A binder for this site must cover exposed hydrophobic side chains while satisfying the charges and backbone groups that lie among them. The site, a patchwork of strands and loops, belongs to a MYND-type domain-containing protein from Colletotrichum.

Target sequence: MAATPAQGTSSPVSPAAALGFVAGFDNTETFPFFDKLDSDQGLAGTRFYDEPDDHWCLLAEICSVERFLRVRLVARDCEGRSFVIAFYPDAARAGDIDTARLQPGHTVAILYANQHFFLDGTDGVRVENLSACRVFPVGLGALFRIGADCCDYSGAGGERKKCHGCGREDVGLVRCGRCDFFYYCDKVCQEVGWKRKGHRLACRVVADPAFKALLTLPRVRGTDRFRFPT

The starting design is an 80-residue helical minibinder: MSPEAQFFLARGRKYLEMLIAEAKAMVPQTPEDREELAAIERRYLQRLLDAAEGSLDALEGILDDYRAEILAWVQERKAR

Predicted structure:
């Protein structure tokens, strides 16, 4: 039934709240649709070079995966636009991507993605830097809902933390020890969170430091390029 | 030549032409400059033709090299 999430610490501040940069994924400046991406094949400057303090990440749901000579995905963004993602280096490399997570229904995130014109007539993204890429084991819609919940319940920016089960704003809340993000009044609220508020699906995703890092991306400032944590 | 290779070459040729047009729009050219750009385009068209029955990766690599050479050419003129 419910997983046995570890009892969290009594700390009043979550790691995400301590950073002060928790935002959802519906910000299209930071999480642009595929059709808004610059091409990587022209001579004119791209956003990556011309706007060096801009930070963005493409989010797309994997529809299919080929793993022969090159990992090649067909993916779809939240507007329903389908496109190819091709990885350069070869698929045989284990690299920075958890290849077990590359399957239909999971979400791929690509920092600083650009459009690429492939000779076979497909539009897509060519990934040269595997460390700019992460895969989350949920669909795109679920990822957006999880992000929204993180914003609503985080206490980021000095807001009081909220119980994920009942919404109560209280100082006696206990943090989930697995994801280190959501708080609960008691065991009843933990079960409500798990069964009815989506924590069962969300817990593993939110525990991933790469996911937490994406929640901070809209507030990142400066010209240093954002990277997923190792 | 296979129909697939003909399709890839047509798209590659279009790309070579588009990039030269973009370069010409970005910097003024002497007649010597225009001949230099034309020579680059001819070399890369020949490389595409020579590789036409090869892998898509080989053809994509030729286009990557072409873009790098044209970009360097433009940057050098802008620095003048």
């Amino acid at each position: 039934m419910a997983a046995t999430p570890a009892q969290g610490t009594s700390s009043p501040v979550s790691p995400a709240a301590a950073l002060g940069f928790v935002a959802g994924f519906d910000n299209t400046e930071t999480f642009p649709f595929f059709d808004k991406l610059d091409s990587d094949q022209g001579l004119a400057g791209t956003r990556f070079y011309d706007e060096p303090d801009d930070h963005w990440c493409l989010l797309a749901e994997i529809c299919s995966v080929e793993r022969f000579l090159r990992v090649r995905l067909v993916a779809r963004d939240c507007e329903g636009r389908s496109f190819v993602i091709a990885f350069y280096p070869d698929a045989a490399r284990a690299g920075d991507i958890d290849t077990a997570r590359l399957q239909p229904g999971h979400t791929v995130a690509i920092l600083y993605a650009n459009q690429h014109f492939f000779l076979d007539g497909t539009d897509g993204v060519r990934v040269e830097n595997l460390s700019a890429c992460r895969v989350f084991p949920v669909g795109l819609g679920a990822l957006f809902r999880i992000g929204a919940d993180c914003c609503d319940y985080s206490g980021a920016g000095g807001e009081r933390k909220k119980c994920h089960g009942c919404g109560r704003e209280d100082v006696g809340l206990v943090r989930c020890g697995r994801c280190d993000f959501f708080y609960y009044c008691d065991k009843v609220c933990q079960e409500v969170g798990w069964k009815r508020k989506g924590h069962r699906l969300a817990c593993r995703v939110v525990a991933d430091p790469a996911f937490k890092a994406l929640l901070t991306l809209p507030r990142v400032r400066g010209t240093d390029r954002f990277r997923f944590p190792t | 030549m296979s129909p697939e290779a003909q399709f890839f070459l047509a798209r590659g040729r279009k790309y070579l032409e588009m990039l030269i047009a973009e370069a010409k729009a970005m910097v003024p050219q002497t007649p010597e400059d225009r001949e230099e750009l034309a020579a680059i385009e001819r070399r890369y068209l020949q490389r595409l033709l020579d590789a036409a029955e090869g892998s898509l990766d080989a053809l994509e690599g030729i286009l990557d090299d072409y873009r790098a050479e044209i970009l360097a050419w433009v940057q050098e003129r802008k620095a003048r």

All structures and binding changes here are computed, not measured. Each candidate is built from the best design so far, called the reference, and compared with it. Edits always refer to the binder.

## Candidate 1: F8R, A10R, Y15F, M18Q

In helix 1, F8 rests on target L119 and D120, and Y15 hydrogen-bonds to the backbone of target Q41. A10 and M18 make no lasting contact. Against the reference, these edits leave predicted affinity about level, and they are not kept. R8 still meets target L119, and F15 touches target Q41 without the hydrogen bond, suggesting that the tyrosine hydroxyl is dispensable.

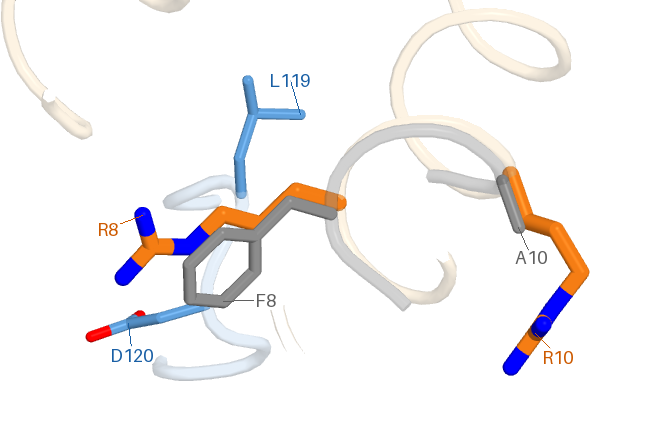
F8R and A10R near target L119 and D120, with old side chains gray, new ones orange and target residues blue. In every panel, a dashed line is a polar contact in that particular model; the text follows the consensus of the predictions, so the two can differ.

## Candidate 2: R67Q

R67, in helix 3, hydrogen-bonds to the backbone of target D40 and G42 and lies against Q41. With R67Q, the binder is predicted to hold the target more firmly, and this becomes the reference. Glutamine makes the same contacts. A neutral amide may serve this backbone at a lower cost than a charged group, which is harder to strip of water.

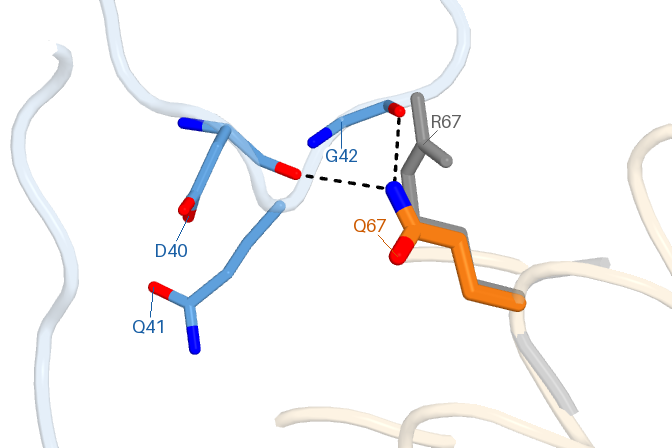
R67Q beside target D40, Q41 and G42.

## Candidate 3: E22D, Y66H

E22, in helix 1, lies along target G42 and L43 and hydrogen-bonds to the backbone of L43 and A44. Y66 has no regular partner. In this variant, the modelled association is far weaker, and the edits are dropped. The binder shifts, bringing D22 to target H116, L119 and R126. Aspartate may be too short for the original loop contacts, although Y66H could also contribute.

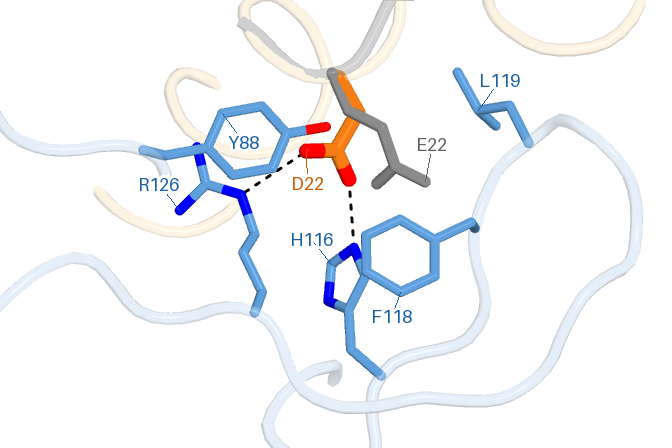
E22D, with the binders superimposed, near target H116, L119 and R126.

## Candidate 4: F8Y, R11N, A23L, E60M

F8 and R11 both contact target L119, and A23 grazes target L43. E60, in helix 3, hydrogen-bonds to target H116 and forms a salt bridge with R126. The edits sharply lower predicted affinity and are discarded. No reliable binding arrangement emerges, so new contacts cannot be read. Losing the charged groups at 11 and 60 is a plausible cause.

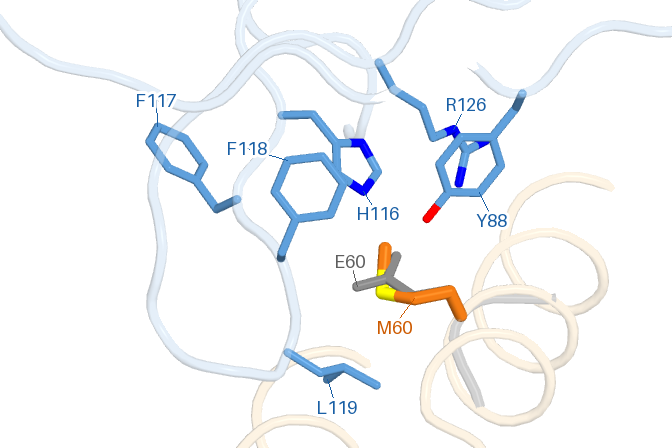
E60M, overlaid on the reference, near target H116, F118, L119 and R126.

## Candidate 5: Y15I, A23V

Y15 bonds to the backbone of target Q41, while A23 only brushes target L43. With these edits, the binder is expected to grip more tightly, and both are carried forward. I15 touches target Q41 and F117, and V23 settles against L43. Binder R11 gains a salt bridge with target D123 and a hydrogen bond to the T122 backbone. The branched side chains may seat helix 1 more snugly.

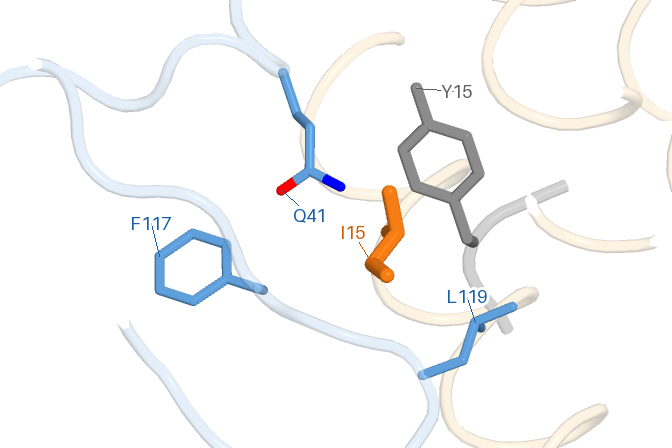
Y15I among target Q41, F117 and L119.

## Candidate 6: F8V, G61R

F8 leans on target L119, and G61, in helix 3, has no partner. The variant's computed binding is stronger, making it the new reference. V8 retains the L119 contact, R61 makes none, and binder E22 gains a hydrogen bond to target Y49. The contacts offer no clear explanation, though replacing glycine may steady the helix.

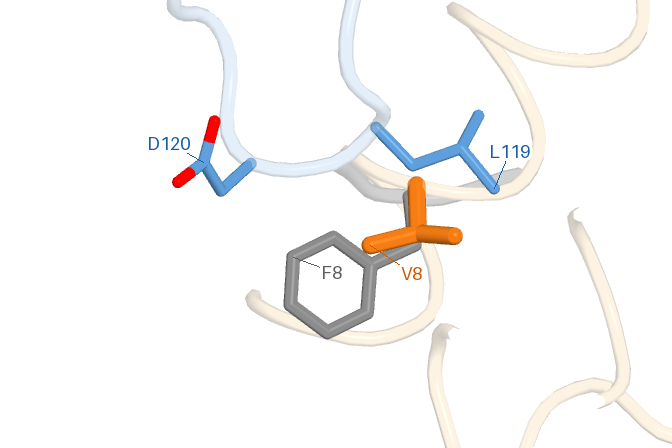
F8V beside target L119 and D120.

## Candidate 7: R11M, L59I, E60D, L71M

R11 now spans target F117 to D123, and E60 bonds to target H116 and R126. L59 touches target L119, while L71 covers target T46 and F48. Predicted affinity falls far below the baseline, so the reference stands. I59 stays on target L119, and M71 meets T46 and R47. M11 keeps only nonpolar contacts, and D60 loses its polar partners. Those losses probably matter, with aspartate offering the charge of glutamate but not its reach.

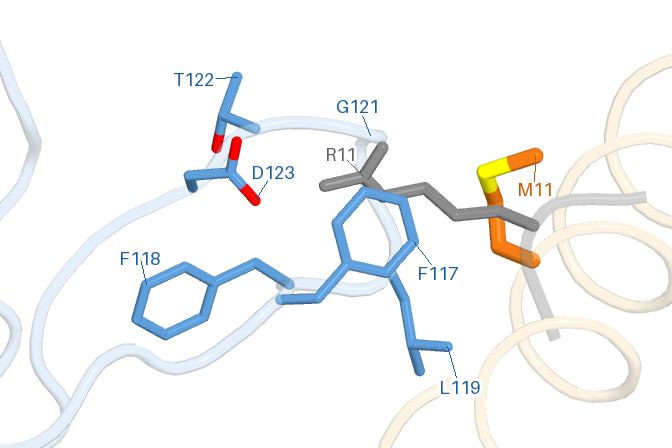
R11M beside target F117, F118, L119, T122 and D123.

## Candidate 8: F7W, I15T, Q67N, L71K

F7 touches target G121, I15 touches target Q41, Q67 bonds to the target backbone at D40 and G42, and L71 covers target T46 and F48. With these edits, the modelled hold is looser, and none is kept. W7 adds target D120, T15 stays on Q41, and K71 leaves F48 and bonds to the D40 backbone. N67 scarcely reaches the loop, so its shorter side chain may account for part of the loss.

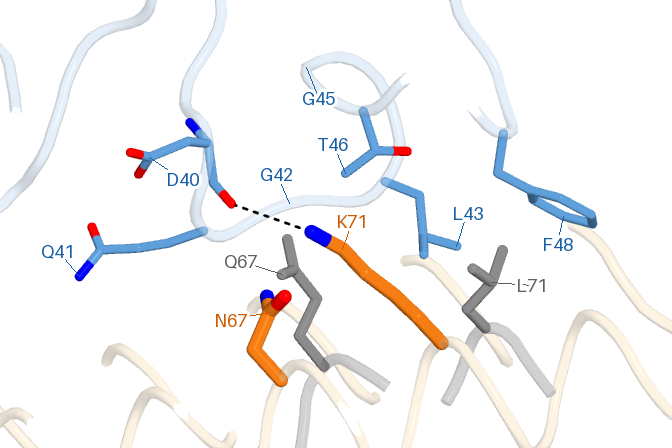
L71K and Q67N near target D40, G42, L43, T46 and F48.

## Candidate 9: M18A, E22L

M18 now rests on target F117, and E22 hydrogen-bonds to target Y49 and the L43 backbone. This variant is predicted to bind more weakly and is set aside. A18 loses touch with the target, while L22 meets L43 but cannot hydrogen-bond through its side chain. Either the lost packing or the lost polar bonds could be responsible.

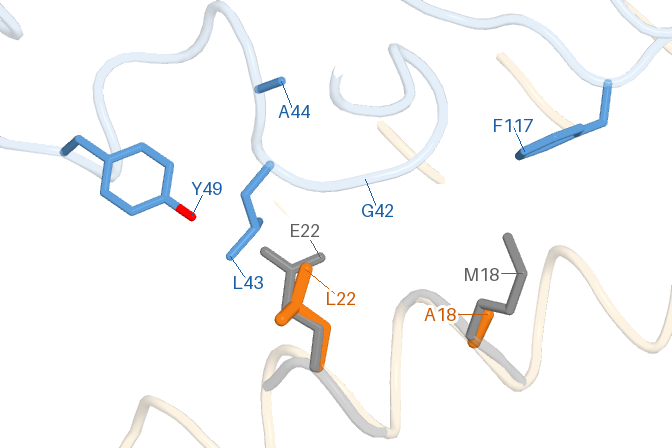
E22L and M18A near target L43, Y49 and F117.

## Candidate 10: L59F, E60Y

Both L59 and E60 contact target L119, and E60 also engages target H116 and R126. The pair lowers computed affinity steeply and is rejected. Both rings lie against target L119, and Y60 bonds to its backbone, but the links to H116 and R126 disappear. Aromatic bulk seems a poor substitute for a carboxylate, though F59 may share the blame.

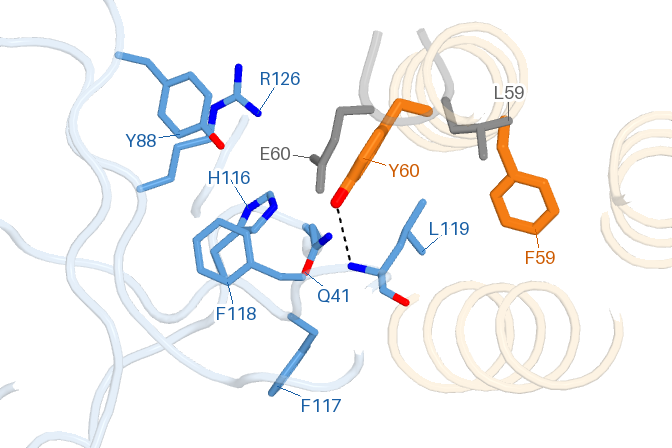
E60Y and L59F near target H116, L119 and R126.

## Candidate 11: R11V

R11 lies across target F117, F118, L119 and G121, bonds to the F118 and T122 backbone, and pairs with D123. With R11V, the binder is predicted to hold less firmly, so arginine stays. Valine touches only target F117 and L119. This single edit isolates the position, and suggests that arginine's length and polar tip add what a small hydrophobic group cannot.

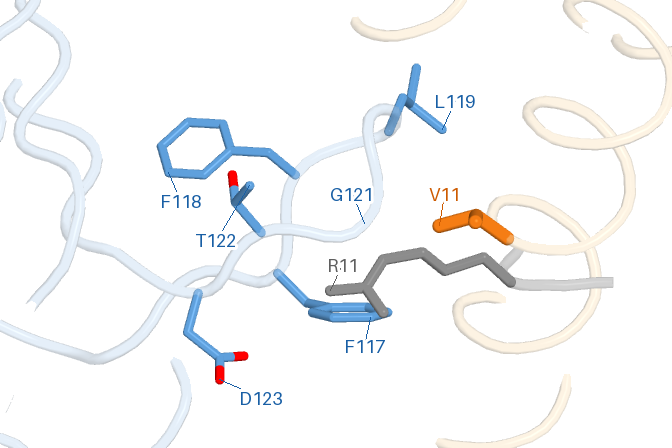
R11V beside target F117, F118, L119, T122 and D123.

## Candidate 12: E60I, L71M

E60 links target H116 and R126, and L71 sits on target T46 and F48. The variant's expected binding is much weaker, and the reference is unchanged. I60 makes only glancing contacts, and M71 trades target F48 for R47. Leaving target R126 without this acidic partner is a likely cost, but L71M is never tested alone.

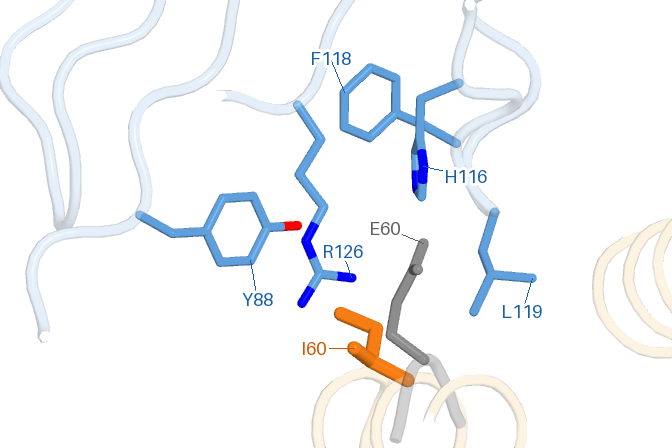
E60I near target Y88, H116, L119 and R126.

## Candidate 13: V8R, L71F

V8 touches target L119, while L71 meets target T46 and F48 at the other end of the interface. Predicted affinity drops far below that of the reference, and neither edit survives. The binder docks differently, with R8 skimming target L43 and F71 skimming L119. Since candidate 1 tolerates R8, suspicion falls on the bulky F71, although the surrounding sequence has changed since then.

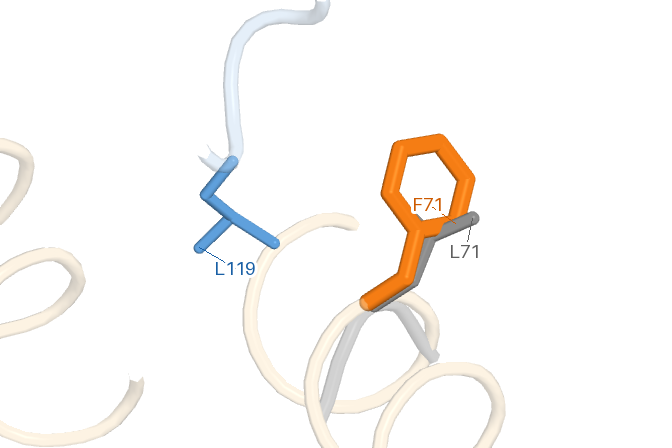
L71F, with the binders superimposed, near target L119.

## Candidate 14: E4R, K14Q, L63Y, A72E

L63, in helix 3, contacts target L119. E4, K14 and A72 have no persistent partners. With these edits, the computed hold is firmer, and this candidate becomes the reference. Y63 lies against target Q41 and hydrogen-bonds to its backbone, while binder I15 and L48 gain contact with target L119. Tyrosine is the only new residue in steady contact and so a plausible contributor, but the altered surface charges may also matter.

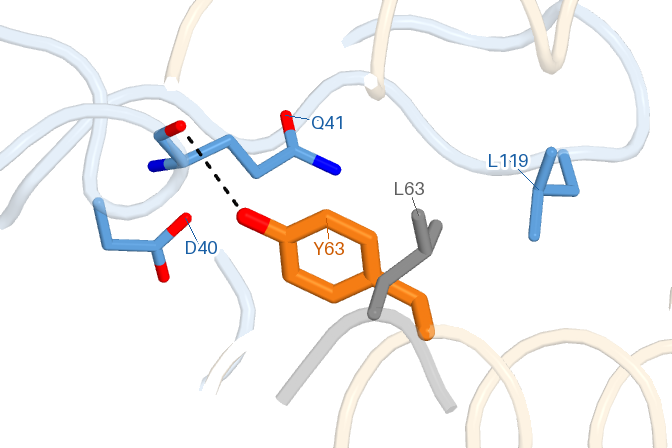
L63Y near target D40, Q41 and L119.

## Candidate 15: E22Q, Q75H

E22 lies on target G42 and L43 and bonds to the L43 backbone. Q75, in helix 3, grazes target F48. Modelled binding is about as strong as in the reference, which is retained. Q22 reproduces the glutamate's contacts, and H75 rests against target F48. Position 22 appears to need length and hydrogen bonding more than charge.

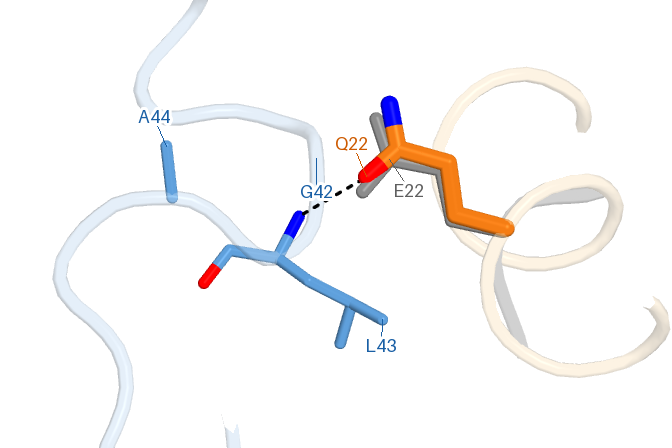
E22Q beside target G42, L43 and A44.

## Candidate 16: L19I, V23M

In helix 1, L19 fits against target G42 and L43, and V23 now only brushes L43. These edits greatly reduce predicted affinity and are not adopted. The new side chains make much the same contacts, while binder L48 loses target L119 and binder E60 loses target F118. The contacts do not explain so large a fall, though altered side-chain shape may disturb how the helices sit.

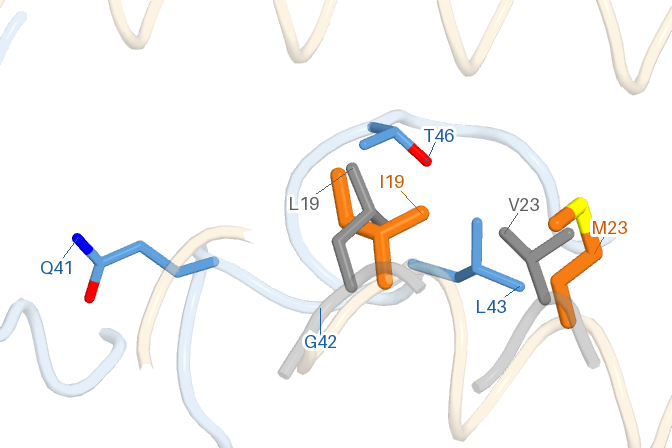
L19I and V23M near target Q41, G42, L43 and T46.

## Candidate 17: I15T, D57M

I15 nestles among target Q41, F117 and L119. D57, in helix 3, forms a salt bridge with target R70 and a hydrogen bond with target Y88. With both replaced, the binder is predicted to hold far less firmly, and the reference remains. T15 hardly reaches its neighbours, and M57 touches target R70 and Y88 without polar bonds. Both losses probably count, and threonine at 15 also appears in the weaker candidate 8.

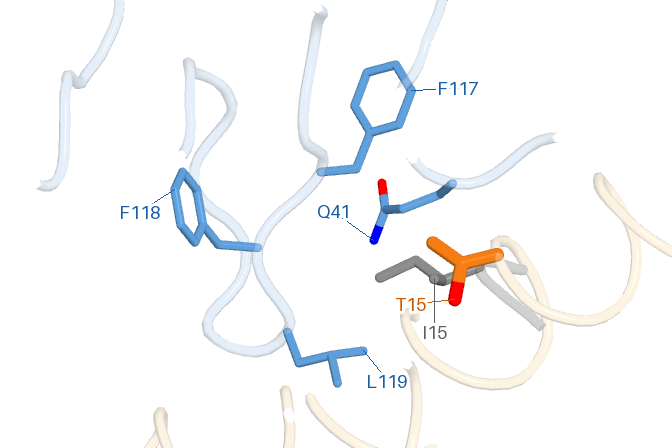
I15T among target Q41, F117, F118 and L119.

## What the target asks of a binder

The best design is candidate 14, which carries E4R, F8V, K14Q, Y15I, A23V, G61R, L63Y, R67Q and A72E. It is predicted to bind far better than the start, with a confidently modelled interface.

Final sequence: MSPRAQFVLARGRQILEMLIAEVKAMVPQTPEDREELAAIERRYLQRLLDAAEGSLDALERIYDDYQAEILEWVQERKAR

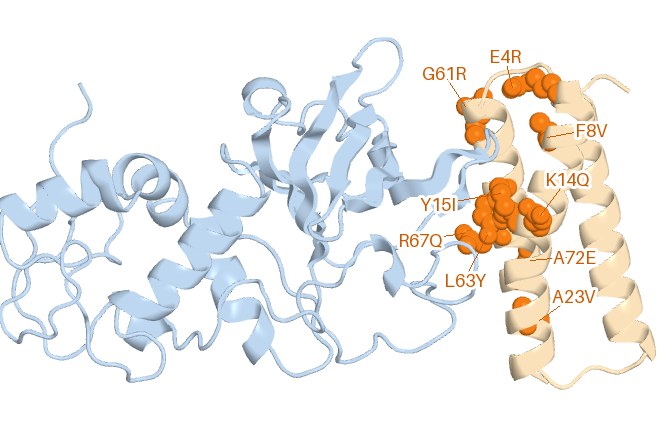
The final complex, with the target pale blue, the binder pale orange and side chains that differ from the start shown as orange spheres.

The predictions favor hydrophobic cover for target F117 and L119, supplied by binder I15, M18, L48, L56 and L59, with charged residues around it. Binder R11 reaches target D123 and the nearby backbone. Binder E60 engages target H116 and R126, supported by D64 at R126, and binder D57 pairs with target R70. Only the preference at 11 is tested in isolation, but every candidate that replaces E60 is predicted to bind far more weakly.

Along the target loop from D40 to L43, the predictions favor hydrogen bonds to the backbone, from glutamine at binder position 67, tyrosine at 63, and glutamate or glutamine at 22. Leucines at binder positions 19 and 71 supply nonpolar contact with target L43 and T46, respectively.

The changes to avoid, on this computed and mostly combined evidence, are shorter side chains at 11, 22, 60 or 67, loss of the acids at 57 or 60, threonine at 15, and replacement of L71. Even a conservative pair such as L19I with V23M can carry a large predicted cost.